# Shaping a minibinder for an acyl-CoA thioesterase

The target was an acyl-CoA thioesterase from Natronomonas.

Target sequence: MTDYEHELVVGSLDTGKRHVDDAVFSTYVRRVRESFLRERVPTESFETYYRPAVRMEVDYHAELFAGDRVVGSVDVLSVGETSITTEVTLSTDEQRVATAKTVQVIVDPETEEPTPVPEDWRANLT

Starting binder: MPNPPDRKVFVAVTPIYDDDGDVKALRVSARASRNGNWRDIPPQIVEGPDYRPVTDAFVALFEAAAREAGR

Here is the predicted structure of the unmutated complex.
Amino acid sequence: MTDYEHELVVGSLDTGKRHVDDAVFSTYVRRVRESFLRERVPTESFETYYRPAVRMEVDYHAELFAGDRVVGSVDVLSVGETSITTEVTLSTDEQRVATAKTVQVIVDPETEEPTPVPEDWRANLT
Amino acid sequence: MPNPPDRKVFVAVTPIYDDDGDVKALRVSARASRNGNWRDIPPQIVEGPDYRPVTDAFVALFEAAAREAGR
């Protein structure tokens, strides 16, 4: 469980006519998740390892509009042998907007294959 | 406040194995739901186990599924 929060403001370029396109939500989720990881794990290893998403489930609950203030919160659901599972919740002051569960695999850039989650990551995320 | 349609997106990467049991490709699949009605997005096959091209396919399929869910 974390108390991490990340604030975003929806820009006019993020909307088509009236509301944010559902595809753009993935950008907000990624910003929140990556900002969380950057803050919680050592900088050098954060920049060394790749962490592609290999599974993502998104539930959309409400629309976002330009100018909305959005707070993203992160829950670390599990840390596996080579993977990290997180849940990002995007909310406005009125309601939950979207929930996204993501599995990322840690990849060694030299081999380009899955590699164990670094021990200092595991310690900081659990 | 109004209740928008219930929309969901799912994307996943699964391995495809050769006869020796080694990973020869990665299958990226996606599907979208609008009010419980699921529709599949045509999958992409990425040759070899390289995760860089997988990321591009993953994003592309997520975006296609998200657009489908919003229709």
């Amino acid at each position: 469980m974390t108390d991490y929060e990340h604030e975003l403001v929806v820009g006019s370029l993020d909307t088509g006519k009236r509301h944010v396109d559902d595809a753009v939500f993935s950008t907000y989720v990624r910003r929140v998740r990556e900002s969380f990881l950057r803050e919680r794990v050592p900088t050098e290893s954060f920049e060394t390892y790749y962490r592609p998403a290999v599974r993502m489930e998104v539930d959309y609950h409400a629309e976002l509009f330009a100018g909305d203030r959005v707070v993203g919160s992160v829950d670390v659901l599990s840390v596996g042998e080579t993977s990290i599972t997180t849940e990002v919740t995007l909310s406005t002051d009125e309601q939950r907007v979207a929930t996204a569960k993501t599995v990322q695999v840690i990849v060694d850039p030299e081999t380009e294959e899955p590699t164990p989650v670094p021990e200092d990551w595991r310690a900081n995320l659990t | 406040m109004p209740n928008p349609p219930d929309r969901k997106v799912f994307v996943a990467v699964t391995p495809i194995y050769d006869d020796d049991g080694d990973v020869k490709a990665l299958r990226v699949s996606a599907r979208a739901s609008r009010n419980g009605n699921w529709r599949d997005i045509p999958p992409q096959i990425v040759e070899g186990p390289d995760y860089r091209p997988v990321t591009d396919a993953f994003v592309a399929l997520f975006e296609a599924a998200a657009r489908e869910a919003g229709r």

All structures and outcomes here were computed, not measured.

## The binder's sheet and helix face

The first design, Q44I, left predicted affinity about the same, so the starting binder remained the running best. Position 44 lay on the binder's fourth strand, where neither glutamine nor isoleucine made lasting contact with the target.

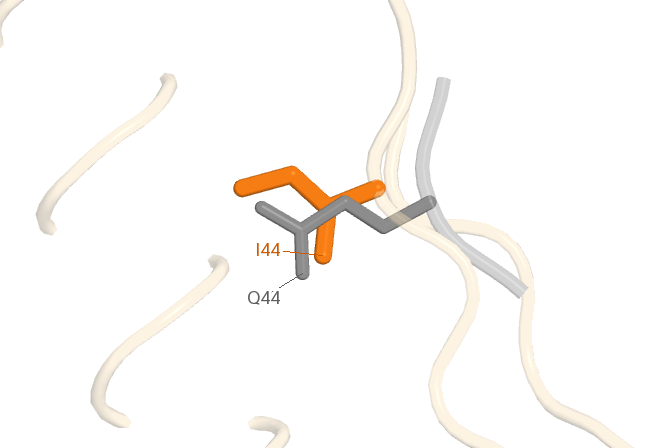
Q44I, with the old side chain in gray and the new in orange; target residues, blue in close-ups, are too distant to appear here. These views use one predicted model apiece and draw its polar contacts as dashes; only those that persist from model to model count as bonds in the text.

A12L/F58V came out far behind in the prediction, with no reliable placement on the target. On the binder's first strand, A12 had only grazed target V54 and R55, while F58 on its helix had rested against target A53 through M56. Valine may have left a hollow where the ring had been, or leucine may have crowded the strand.

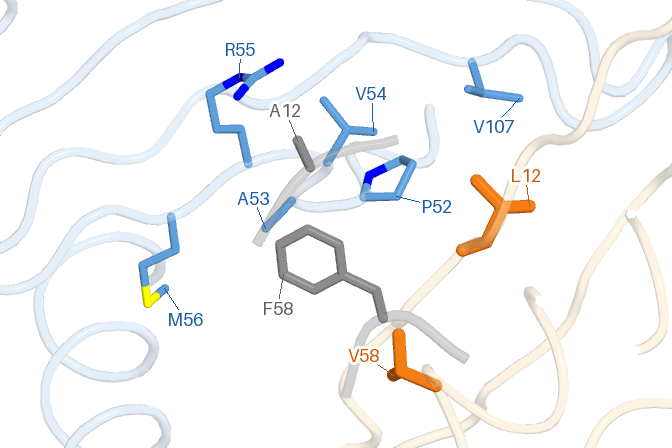
A12L/F58V beside target P52 through M56 and V107.

F10P/V13L was also predicted to diminish binding sharply, and gave no convincing complex. Binder F10 had lain against target R55 and E57, and binder V13 had shared backbone hydrogen bonding with target V54. Proline lacks a backbone NH and fits strands poorly, so it plausibly disrupted the pairing between binder and target strands, though the larger leucine may have contributed.

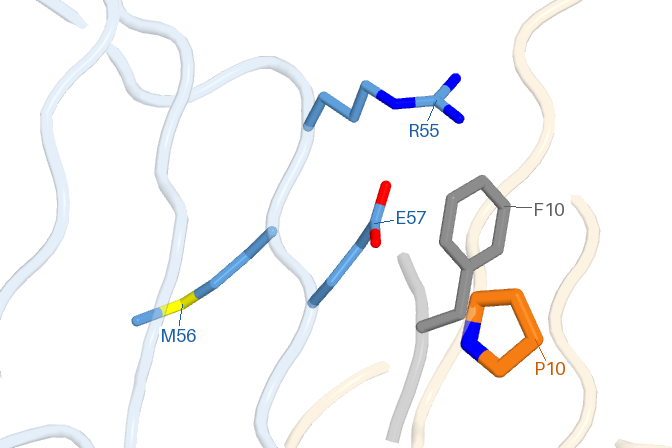
F10P, overlaid on the earlier pose, with target R55, M56 and E57.

## Around the target's acidic patch

With R7L, predicted affinity was much lower and the binder's position became uncertain. R7, early in its first strand, had formed salt bridges with target D22 and E63, while leaning on target Y60 and pairing with its backbone. Leucine could offer a greasy surface to the tyrosine but no charge to the acids, a likely reason for the loss.

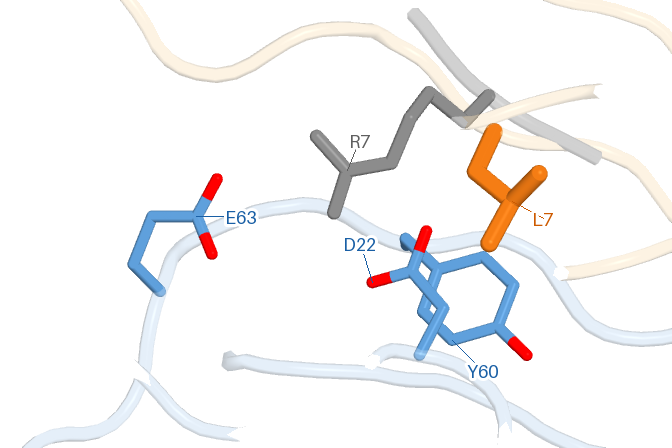
R7L, overlaid on the earlier pose, with target D22, Y60 and E63.

G70R was predicted to boost binding and became the running best. At the end of the binder's helix, glycine had scarcely reached target D22. Arginine settled against that residue, formed salt bridges with it and target E63, and hydrogen-bonded to target H19. A long, positive side chain seemed to suit this acidic patch, outweighing a lost contact between binder A66 and target A23.

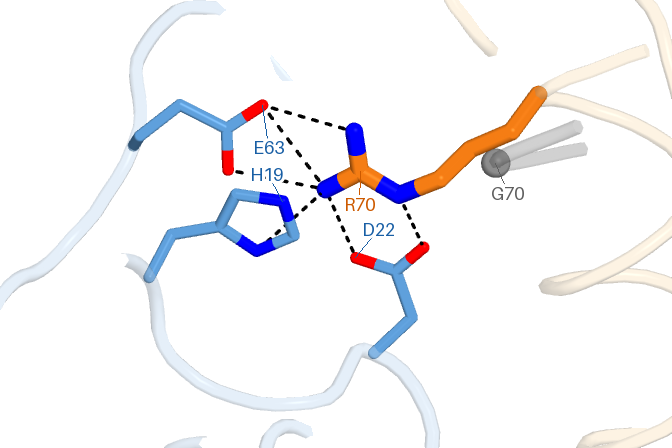
G70R with target H19, D22 and E63.

K8F/D50K fell far behind the new running best in the prediction, yielding no dependable bound arrangement. Binder K8 had formed a salt bridge with target D59, which phenylalanine could not replace. Binder D50, in a loop, had sat against the similarly negative target E112, so lysine there looked chemically reasonable. That made the missing salt bridge the likelier cause, although neither swap was tested alone.

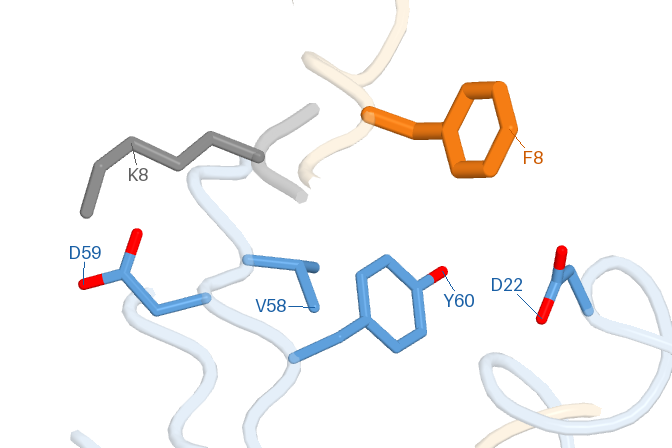
K8F, overlaid on the earlier pose, with target D22, V58, D59 and Y60.

R7S was expected to hurt badly, and the binder could not be placed with confidence. Serine is polar, but short and uncharged, a poor substitute for arginine's links to target D22, E63 and Y60. Together with the leucine result, this suggested that position 7 needed reach and charge, even with binder R70 serving the same acids.

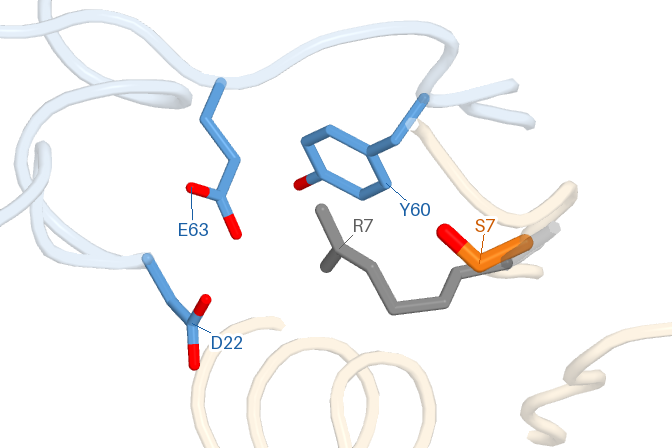
R7S with target D22, Y60 and E63.

Predicted affinity was lower for D50V/R70Y. Valine kept the binder loop touching target E112 and removed the pairing of like charges. Tyrosine lay against target Y60, giving up arginine's bonds to target H19, D22 and E63. Those losses probably exceeded any relief in the loop.

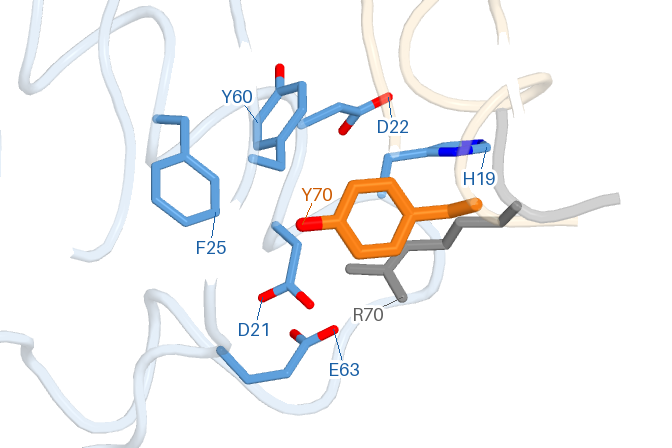
R70Y among target residues including H19, D22, Y60 and E63.

V9M was predicted to diminish binding greatly. On the binder's first strand, methionine preserved valine's backbone pairing with target V58 and its contact with target Y60, and added packing against V58. Farther away, however, binder Y51 lost touch with target V54 and P114, and binder D50 no longer rested on target E112. The local contacts did not explain the drop; perhaps the longer side chain shifted how the binder sat.

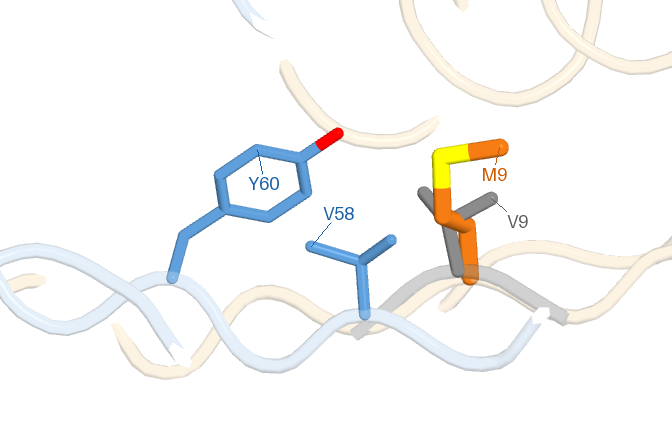
V9M with target V58 and Y60.

R7I/V9F came out far behind too, with no trustworthy complex predicted. Isoleucine removed the charge that binder R7 had offered target D22 and E63, while phenylalanine added bulk where binder V9 had met target Y60. Each swap echoed an earlier loss, and either might have been enough.

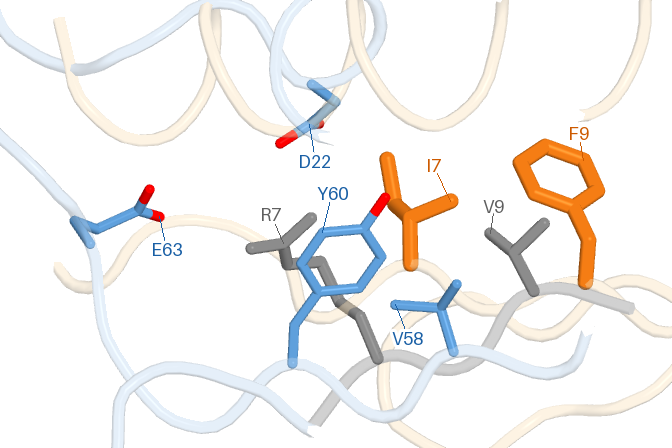
R7I/V9F, overlaid on the earlier pose, with target D22, V58, Y60 and E63.

F10Y/R70K was expected to hurt binding. Tyrosine retained the ring's contacts with target R55 and E57 and added a hydrogen bond to R55. Lysine still touched target D22, but lacked arginine's salt bridges and its hydrogen bond to target H19. Binder D50 and Y51 also lost packing. Charge alone may have been insufficient at position 70, where arginine's longer, forked tip could reach more partners, but the paired swaps left that uncertain.

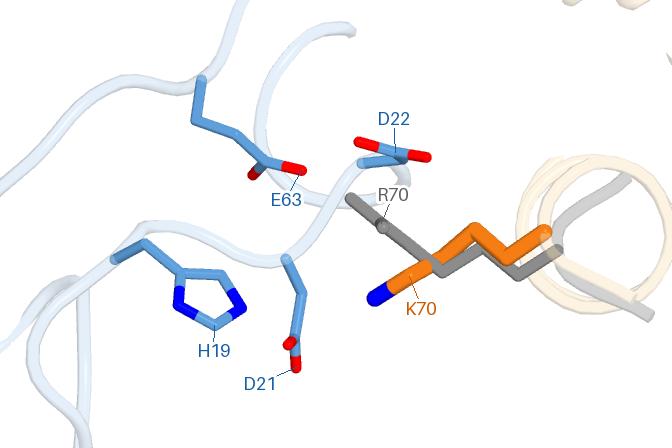
R70K with target H19, D21, D22 and E63.

For R7Y/A66K, predicted affinity was far lower and no clear binding arrangement emerged. Tyrosine could not reproduce binder R7's salt bridges with target D22 and E63. On the binder's helix, lysine replaced a small alanine lying against target D22, where it could have brought crowding as well as attraction. Losing R7 was a plausible explanation by itself.

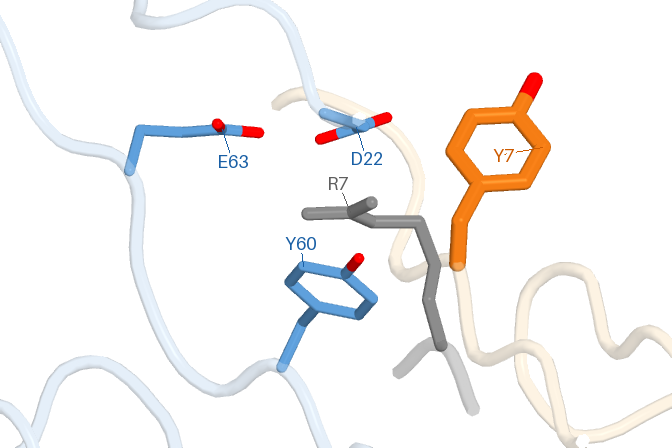
R7Y, overlaid on the earlier pose, with target D22, Y60 and E63.

## Along the target's strand and its neighboring loops

A12E/Y51W came out ahead in the prediction, and both swaps joined G70R in the running best. Where binder A12 had only brushed the target, glutamate formed a salt bridge with target R55. At the start of the binder's helix, Y51 had touched target V54 and P114; tryptophan spread across target P52, V54, V107 and E112, and position 51 gained hydrogen bonding to E112, including its backbone.

Packing was lost between binder D50 and target E112, and between binder R52 and target Y50. The new charge pair and the broader ring could each have compensated, so neither earned sole credit.

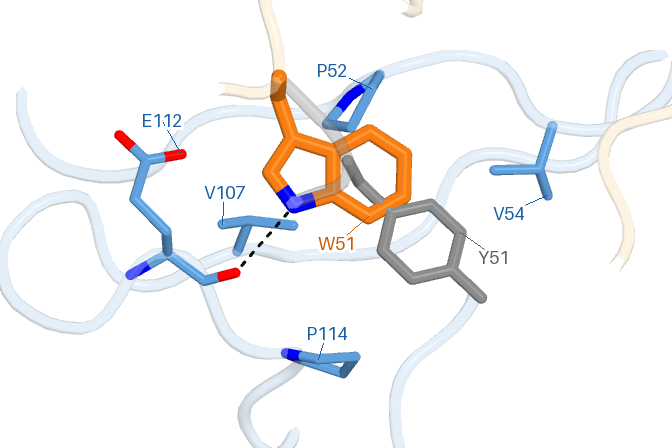
Y51W with target P52, V54, V107, E112 and P114.

F10V finished about level in the prediction and was not kept. Valine still met target E57 but no longer reached target R55, against which binder E12 now packed. The aromatic ring appeared dispensable here, at least when replaced by a residue well suited to strands.

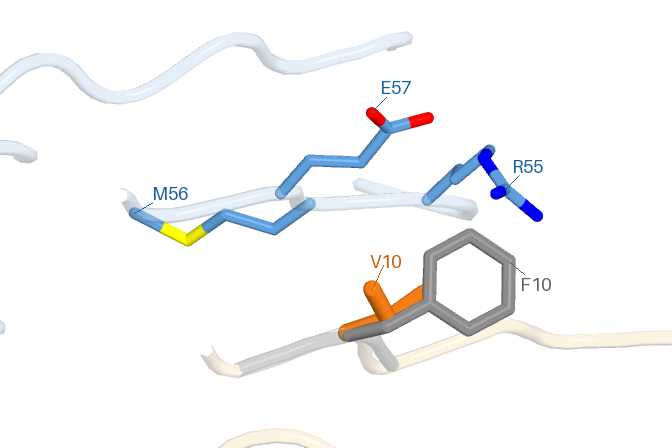
F10V with target R55, M56 and E57.

## The rim of the interface

E63W, on the binder's helix, was predicted to diminish binding. Tryptophan touched target A23, just as glutamate had. Binder R7 and R70 gained contact with target D22, as did binder E12 with target R55, but binder W51 came away from target P52 and V54. The bulky ring may have tilted the binder at the expense of that packing.

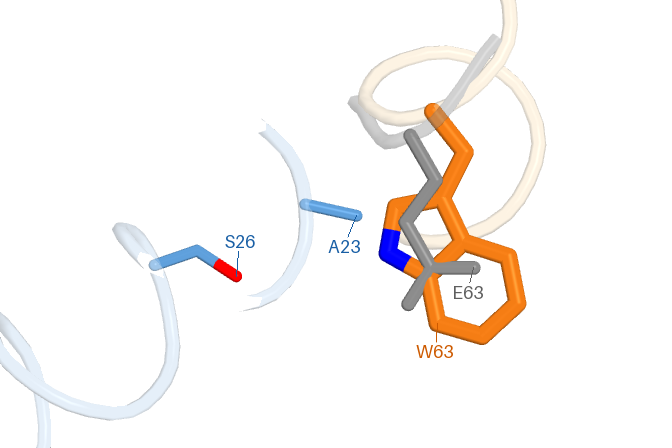
Binder swap E63W with target A23 and S26.

P5A made little difference to predicted affinity, and the running best stood. In this binder loop, proline and alanine both merely skimmed target Y60, so there was apparently little to gain or lose.

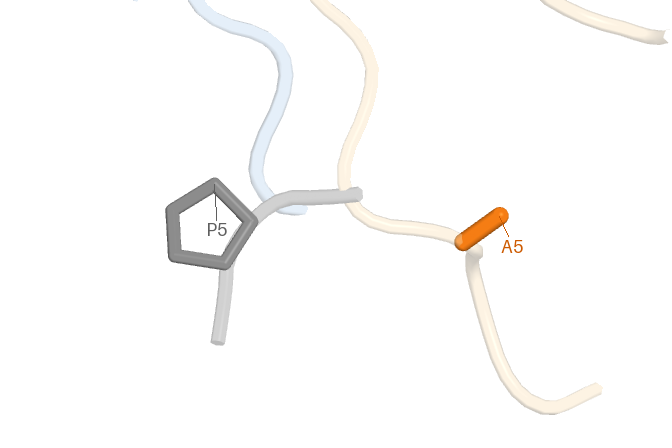
P5A, with the old binder overlaid on the new pose and no target residue near enough to show.

F10V/V54M was expected neither to help nor to hurt appreciably, and was not carried forward. Valine at position 10 again kept target E57 and left target R55 to binder E12. On the helix, binder V54 had made no stable target contact, and methionine only just reached target P52, A53 and V54. Binder W51 lost its backbone hydrogen bond to target E112, with no evident net cost.

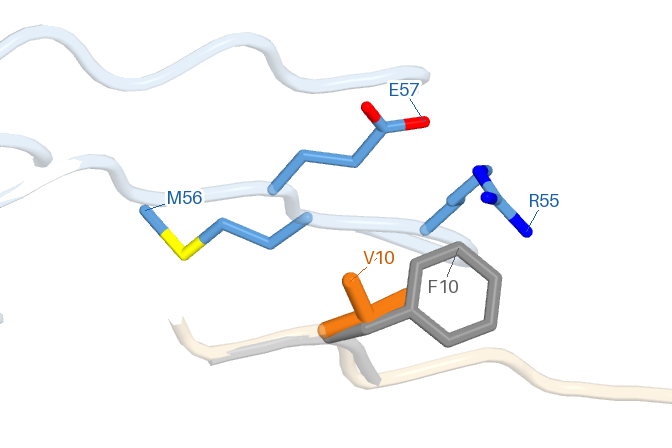
F10V from the F10V/V54M design, with target R55, M56 and E57.

## What this target wants from a binder

The best design overall was A12E/Y51W/G70R, which came out far ahead of the start in the prediction and had a confidently modelled interface.

Final binder: MPNPPDRKVFVEVTPIYDDDGDVKALRVSARASRNGNWRDIPPQIVEGPDWRPVTDAFVALFEAAAREARR

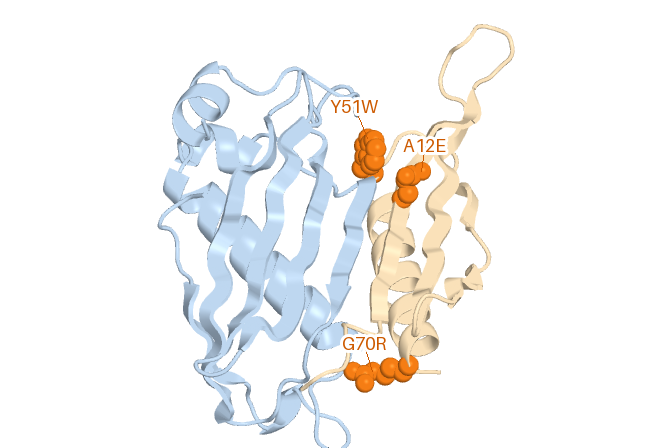
The final complex, with the target in pale blue, the binder in pale orange and the changed side chains as orange spheres.

The predictions favored a binder strand whose residues 7, 9, 11 and 13 paired backbone to backbone with target Y60, V58, M56 and V54. Around it, they favored complementary charges: arginines at binder positions 7 and 70 for the target's D22 and E63 patch and, on less direct evidence, K8 facing target D59 and E12 facing target R55.

The preferred packing combined a compact valine at binder position 9 with aromatic helix residues: W51 near target P52 and V107, F58 along target A53 through M56, and F62, never varied, against target S26, M56 and V58. Binder positions 5, 10, 44 and 54 tolerated some change without a predicted gain.

The predictions argued against replacing either arginine or adding bulk at binder positions 9 and 63. More tentatively, because those swaps came in pairs, they also disfavored proline in the pairing strand, removing K8's charge and shrinking F58.